Designing a minibinder against AriR

The target is the two-component-system connector protein AriR from Enterobacter.

Target sequence: MSKAMTQQTYNFEALHDKGLAEHFLNAGRHLNGEAEVLGSAIRCILLTGDNLSNKEIILQLIHALEITEEPEACDVIRNTLEIVVGFTRDDI

Starting binder sequence: PKRMLREFSRIVRSILLRLLARNPDPEIRLEIEKQLEEIDESLEEVLEVLEGLDEDDEEAYEIVDNQIDKRLKKLRKIRRKVRRAQ

Folding the sequences together gives this model.
């Protein structure tokens, strides 16, 4: 899959946090696994009709970490969490 | 819910330790150290409360959600103070 296809699939443009979206878009292949994890979390939130916010993304990622047993997958989820928490804004 | 809270506390602790290592302001450093201590104490207290609840209980998830919100608010305040001190 092309990078453009991956970016469209993950709906990073739906994020209110433009800094977070830009971070993942600029990182490209260096955060490929983390982008997939973030994209999956965004899709789950949008499908349930919840408000797409960094807090909701954090909750989805923590849930994913709870059910994931593979250590390498857990590491990717943890990295994604650290990035999202680091970009959480004051005015939210 | 107990694993969720443990993992979140680990992430917040990691972020606070990085801020502590990079920030020379003694007042901000004291606040960070206080929050690190509060995370450990709060984690133990909340885990005991969750032990008394069923894992499927909505109250257990509400408690975890409230703790996450509390930690995020305090983290945002410290990051604002760090930015202003520059």

All structures and binding outcomes here are computed predictions, and none has been measured.

1. I68V on the binder: predicted binding goes up relative to the parent, here the starting design. With isoleucine at this position in helix 3, the binder cannot be placed reliably on the target. With valine it settles, and V68 rests against target L59. Valine keeps the branched, hydrophobic character and is one carbon smaller, so it may simply fit better, though there is no trustworthy earlier pose to compare. This mutant becomes the parent.

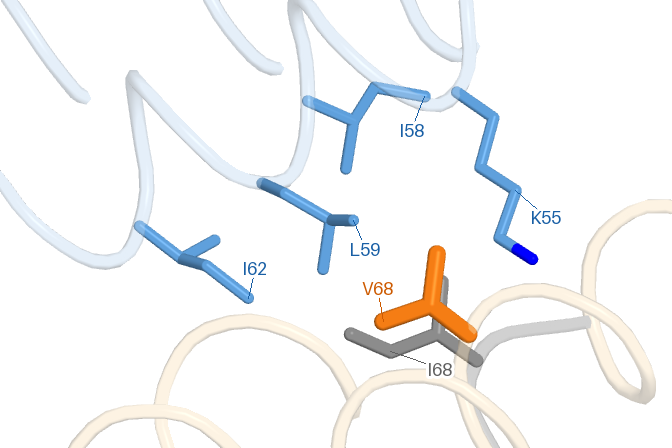
I68V beside target K55, I58, L59 and I62, with the old side chain in gray, the new one in orange and target residues in blue. These views use one predicted model apiece and draw its polar contacts as dashes; the text goes by what most predictions agree on, which may be fewer bonds.

2. P1D with E7A in the binder, compared with the parent, produces far looser predicted binding. P1 only grazes target E66, whereas E7, in helix 1, lies against target L65 and forms a salt bridge with target R78. The mutant has no dependable pose. Losing the salt bridge seems the likelier cause, but the two changes come together and cannot be separated here. Neither is kept.

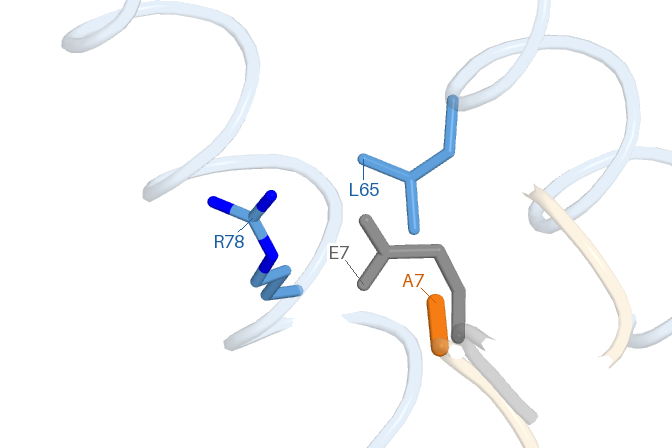
E7A, with the mutant laid onto the parent's pose, beside target L65 and R78.

3. I11T is worth a look, because it improves predicted binding to the target. In helix 1, threonine touches the same target residues as isoleucine does: L81, E82 and V85. Elsewhere, binder R3 gains contact with target L65, and binder R76 loses contact with target R89. A smaller, partly polar side chain may suit a patch that mixes hydrophobic groups with a carboxylate, although the unchanged local contacts do not establish that. T11 is carried forward.

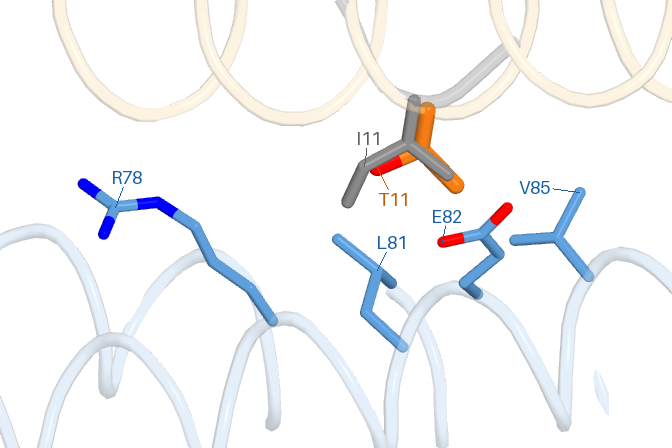
I11T with target R78, L81, E82 and V85.

4. E7M on the binder: predicted binding falls far below the parent's. The glutamate's contact with target L65 and its salt bridge with target R78 give way to a complex with no reliable arrangement. Methionine is long enough to reach a leucine, but it cannot pair with an arginine's charge. Since this change stands alone, it shows that E7 matters, and the carboxylate is probably what both methionine and alanine lack. The parent keeps E7.

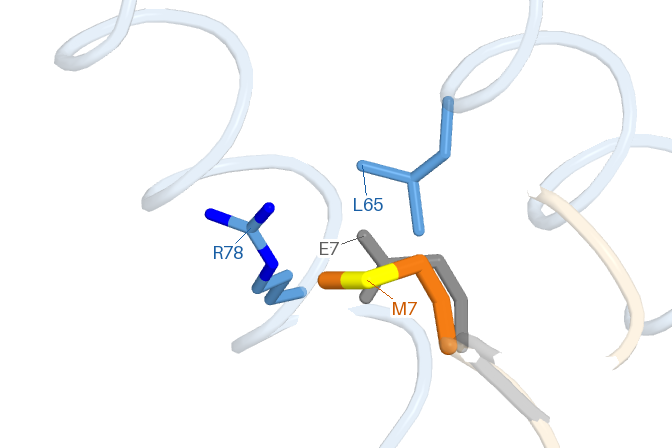
E7M, superposed on the parent's pose, with target L65 and R78.

5. L72A with L75K in the binder gives much weaker modelled binding than the parent. Both positions are in helix 3, where L72 sits against target K55 and I58, and L75 just brushes target V85. The mutant no longer docks in a well-defined way. Trimming one leucine and putting a charge in place of the other plausibly spoils the helix's hydrophobic face, but the share due to each is unknown. Both leucines stay.

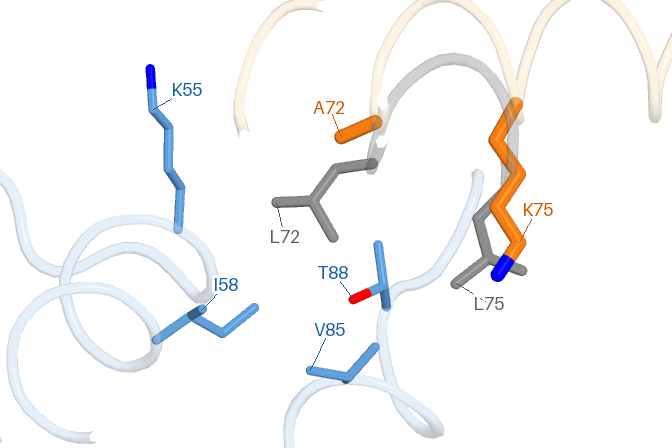
L72A and L75K, laid onto the parent's pose, with target K55, I58, V85 and T88.

6. R3E deserves a look, because it impairs predicted binding. In helix 1, R3 hydrogen-bonds to the backbone of target L65 and T68 and lies along target L65 and E66, despite the like charge of target R78 nearby. Glutamate retains only a glancing contact with target E66. It is shorter and cannot donate hydrogen bonds to backbone carbonyls, which probably explains the loss. New contacts from binder R10 to target R78 and from binder R76 to target R89 do not make up for it, and R3 stays.

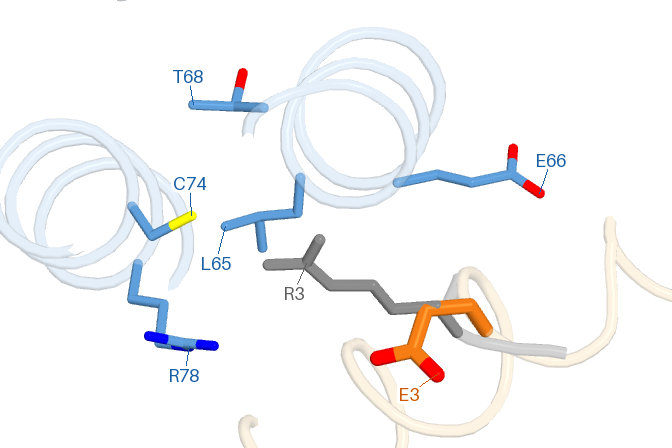
R3E with target L65, E66, T68, C74 and R78.

7. E37R with R79K on the binder: computed binding rises over the parent's. Position 37, in helix 2, has no lasting contact with the target as either residue. In helix 3, K79 hydrogen-bonds to the backbone of target G86 and T88, just as the arginine does. The visible gain is next door, where binder R80 now meets target D90. That contact may help, but neither change can be credited alone. Both pass into the new parent.

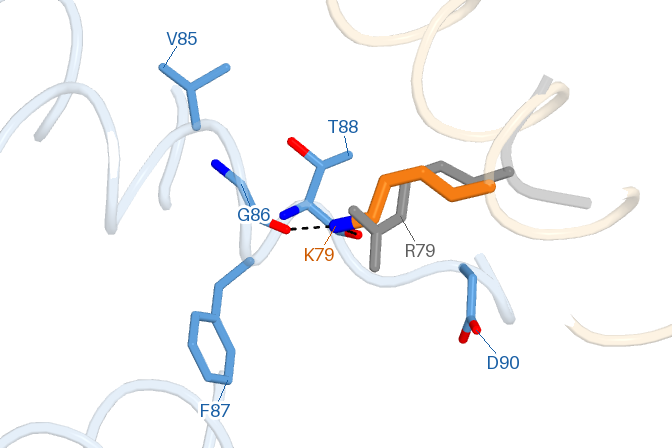
R79K with target V85, G86, F87, T88 and D90.

8. K79D in the binder, set against the parent, produces about equivalent predicted binding. Aspartate gives up the lysine's hydrogen bonds to the backbone of target G86 and T88 and brings a negative charge close to target D90. Both effects look unfavorable, so the contacts do not explain the result. It suggests that these hydrogen bonds contribute less than the structure implies. The parent retains K79.

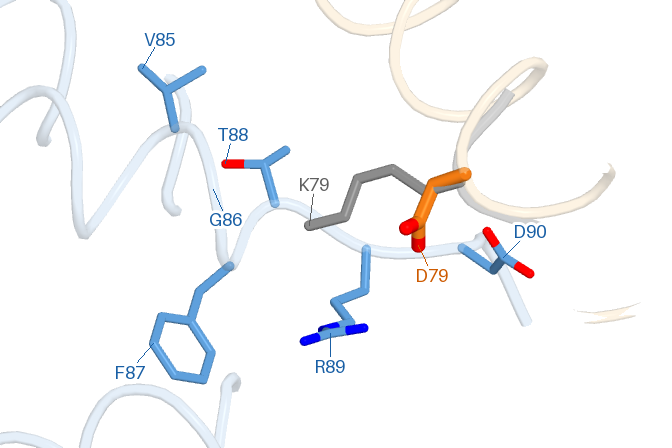
K79D with target V85, G86, F87, T88, R89 and D90.

9. L72A by itself merits a look, because it weakens modelled binding. Alanine loses the leucine's packing against target K55 and I58 and only skims target T88. Binder F8 picks up target V85, but binder K79 loses its hydrogen bond to target T88, and binder R83 loses its salt bridge with target D90. The leucine's bulk may therefore help seat the end of helix 3. The drop is milder than with L75K included, though the parents differ. L72 stays.

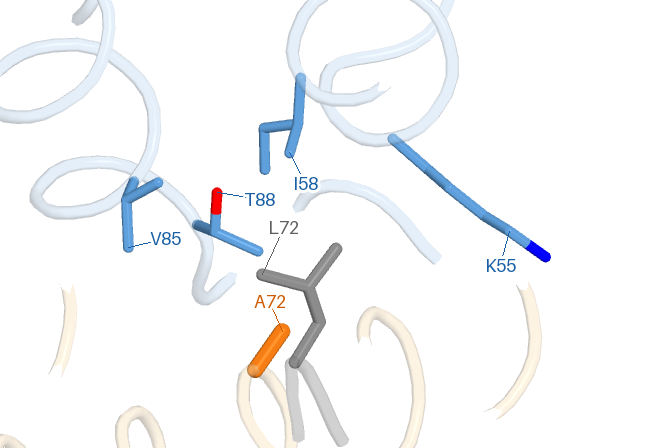
L72A with target K55, I58, V85 and T88.

10. R76N on the binder: predicted binding is up against the parent. In helix 3, the arginine lies against T88 and R89 in a target loop, while asparagine contacts target R89 and D90. Binder K79 also gains a hydrogen bond to the backbone of target V85. A reasonable reading is that a short, neutral amide avoids repulsion from target R89 and lets the helix sit more comfortably against the loop. N76 joins the parent.

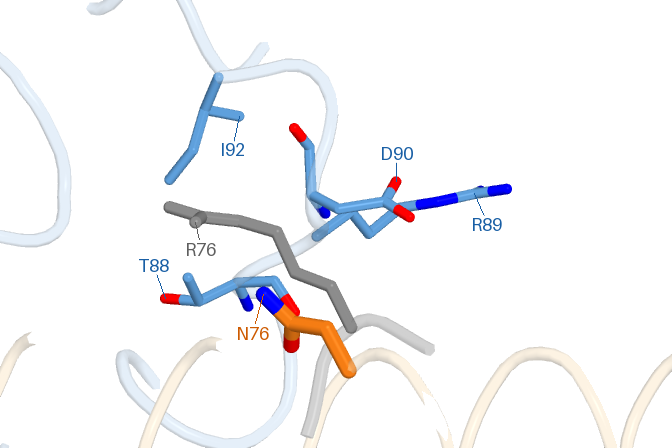
R76N with target T88, R89, D90 and I92.

11. P24R in the binder yields much the same computed binding as the parent. This loop position makes no steady contact with the target as proline or as arginine. Binder L72 adds a contact with target T88, to no evident benefit. The loop appears to tolerate a more flexible, charged residue, but the change is not carried forward.

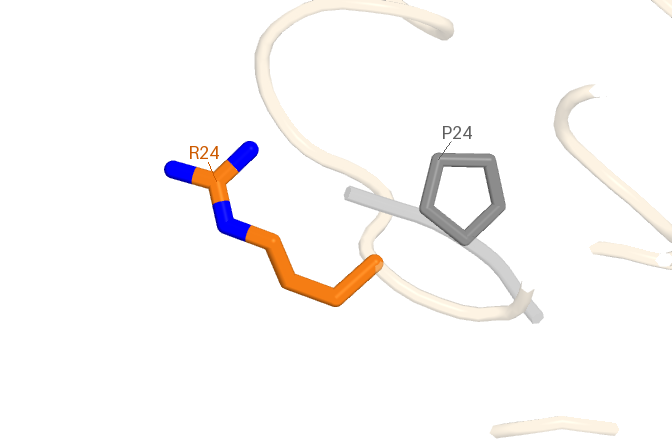
P24R, with no target residue close enough to be drawn.

12. E59A is worth a look, because it leaves predicted binding about where it is. Although position 59 belongs to helix 3, neither glutamate nor alanine engages the target there. Alanine is generally comfortable in a helix, and the deleted charge has no partner across the interface, which probably accounts for the indifference. The parent is unchanged.

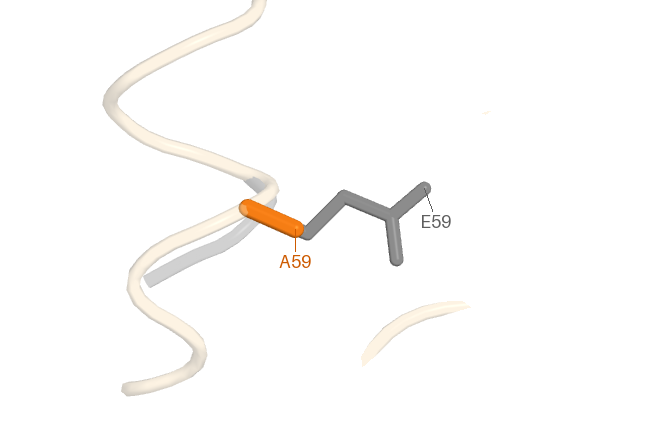
E59A, with no target residue near enough to show.

13. L75W on the binder: modelled binding goes down relative to the parent. Where leucine lightly touches target V85, tryptophan hydrogen-bonds to that residue's backbone and presses on target G86. Binder F8 gains contact with target V85 and binder I15 with target E82, while binder K79 loses its hydrogen bond to target V85. That loss is a weak explanation, given how little K79D matters. The large ring may instead disturb the packing of the binder's helices, though the contacts do not show this. L75 is retained.

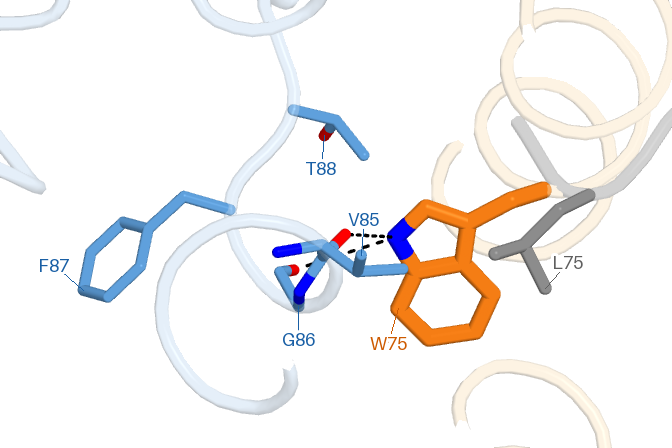
L75W with target V85, G86, F87 and T88.

14. E48A in the binder, compared with the parent, produces essentially equivalent predicted binding. The residue is in helix 2 and has no persistent target contact before or after the change. Unlike E7, this glutamate seems dispensable, presumably because it pairs with nothing on the target. The change is not adopted.

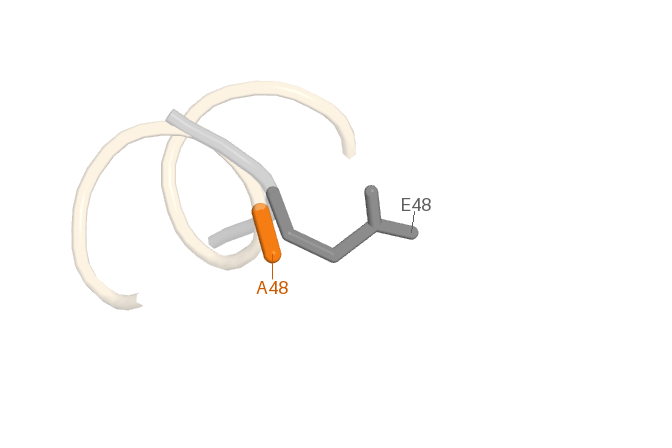
E48A, with no target residue within drawing distance.

15. V49L deserves a look, because it hardly moves computed binding. Leucine is a little larger than valine and usually favors a helix more, but at this helix 2 position neither makes steady contact with the target. Any effect on the binder's own packing apparently does not reach the interface. The parent keeps V49.

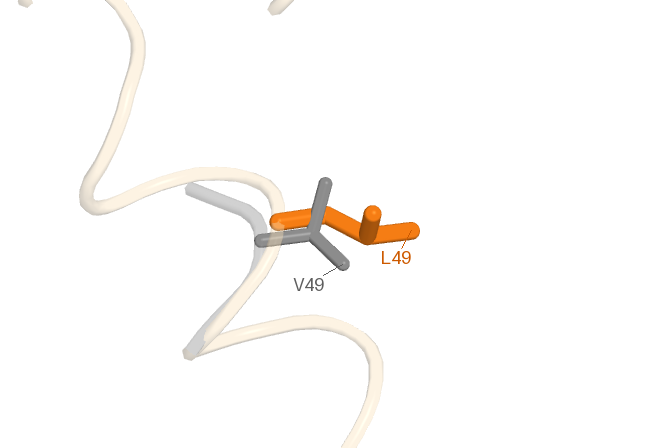
V49L, with no target residue close enough to appear.

16. D65E on the binder: predicted binding is flat against the parent. In helix 3, either acid forms a salt bridge with target K55 while sitting near the like charge of target E56. The longer glutamate also reaches target L59. The charge balance is presumably much the same, and the added contact brings no clear gain, so D65 stays.

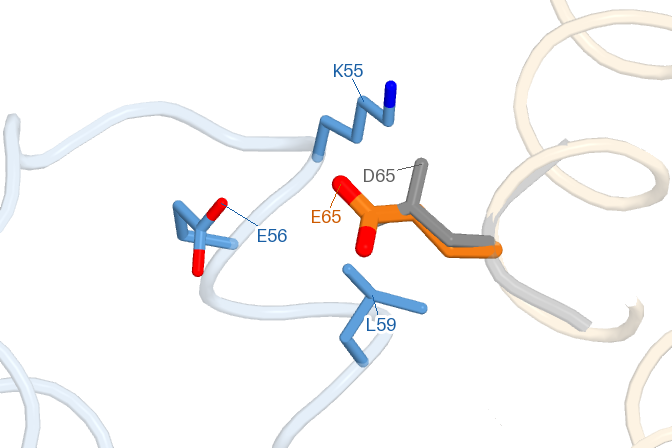
D65E with target K55, E56 and L59.

The best design is mutant 10, which carries I11T, E37R, I68V, R76N and R79K. Its predicted binding is far better than that of the starting design, and its interface is modelled with confidence.

Final binder sequence: PKRMLREFSRTVRSILLRLLARNPDPEIRLEIEKQLREIDESLEEVLEVLEGLDEDDEEAYEIVDNQVDKRLKKLNKIKRKVRRAQ

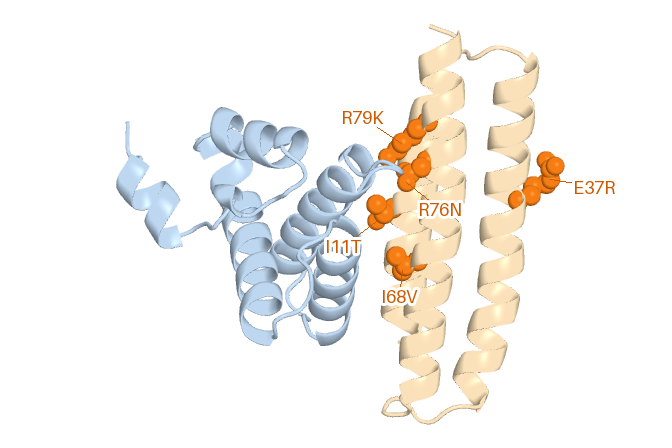
The whole final complex, with the target in pale blue, the binder in pale orange and the side chains that differ from the start as orange spheres.

The predictions favor a binder that meets AriR with helices 1 and 3. On helix 1, they favor glutamate at position 7 to pair with target R78, and arginine at position 3 to reach the backbone of target L65 and T68. Threonine does better than isoleucine at position 11, against target L81, E82 and V85. In the final model, binder M4 and F8 cover the surface around target I62, binder I15 rests on target V85, and binder S14 and R18 make polar contacts with target E82, though none of these positions is tested by a change.

On helix 3, the predictions favor a compact valine at 68 against target L59, leucine at 72 against target K55 and I58, leucine at 75, and a neutral asparagine at 76 beside target R89 and D90. Either acid serves at 65 opposite target K55. Binder D69 and R80, both untested, add salt bridges to target K55 and D90 respectively, and position 79 accepts aspartate about as well as lysine.

The changes to avoid are removing the charge at binder position 7, reversing it at 3, shrinking L72 to alanine and enlarging L75 to tryptophan. Single changes away from the interface, at binder positions 24, 48, 49 and 59, make little predicted difference. Nor are added contacts a safe guide, since L75W and D65E both make new ones without improving predicted binding.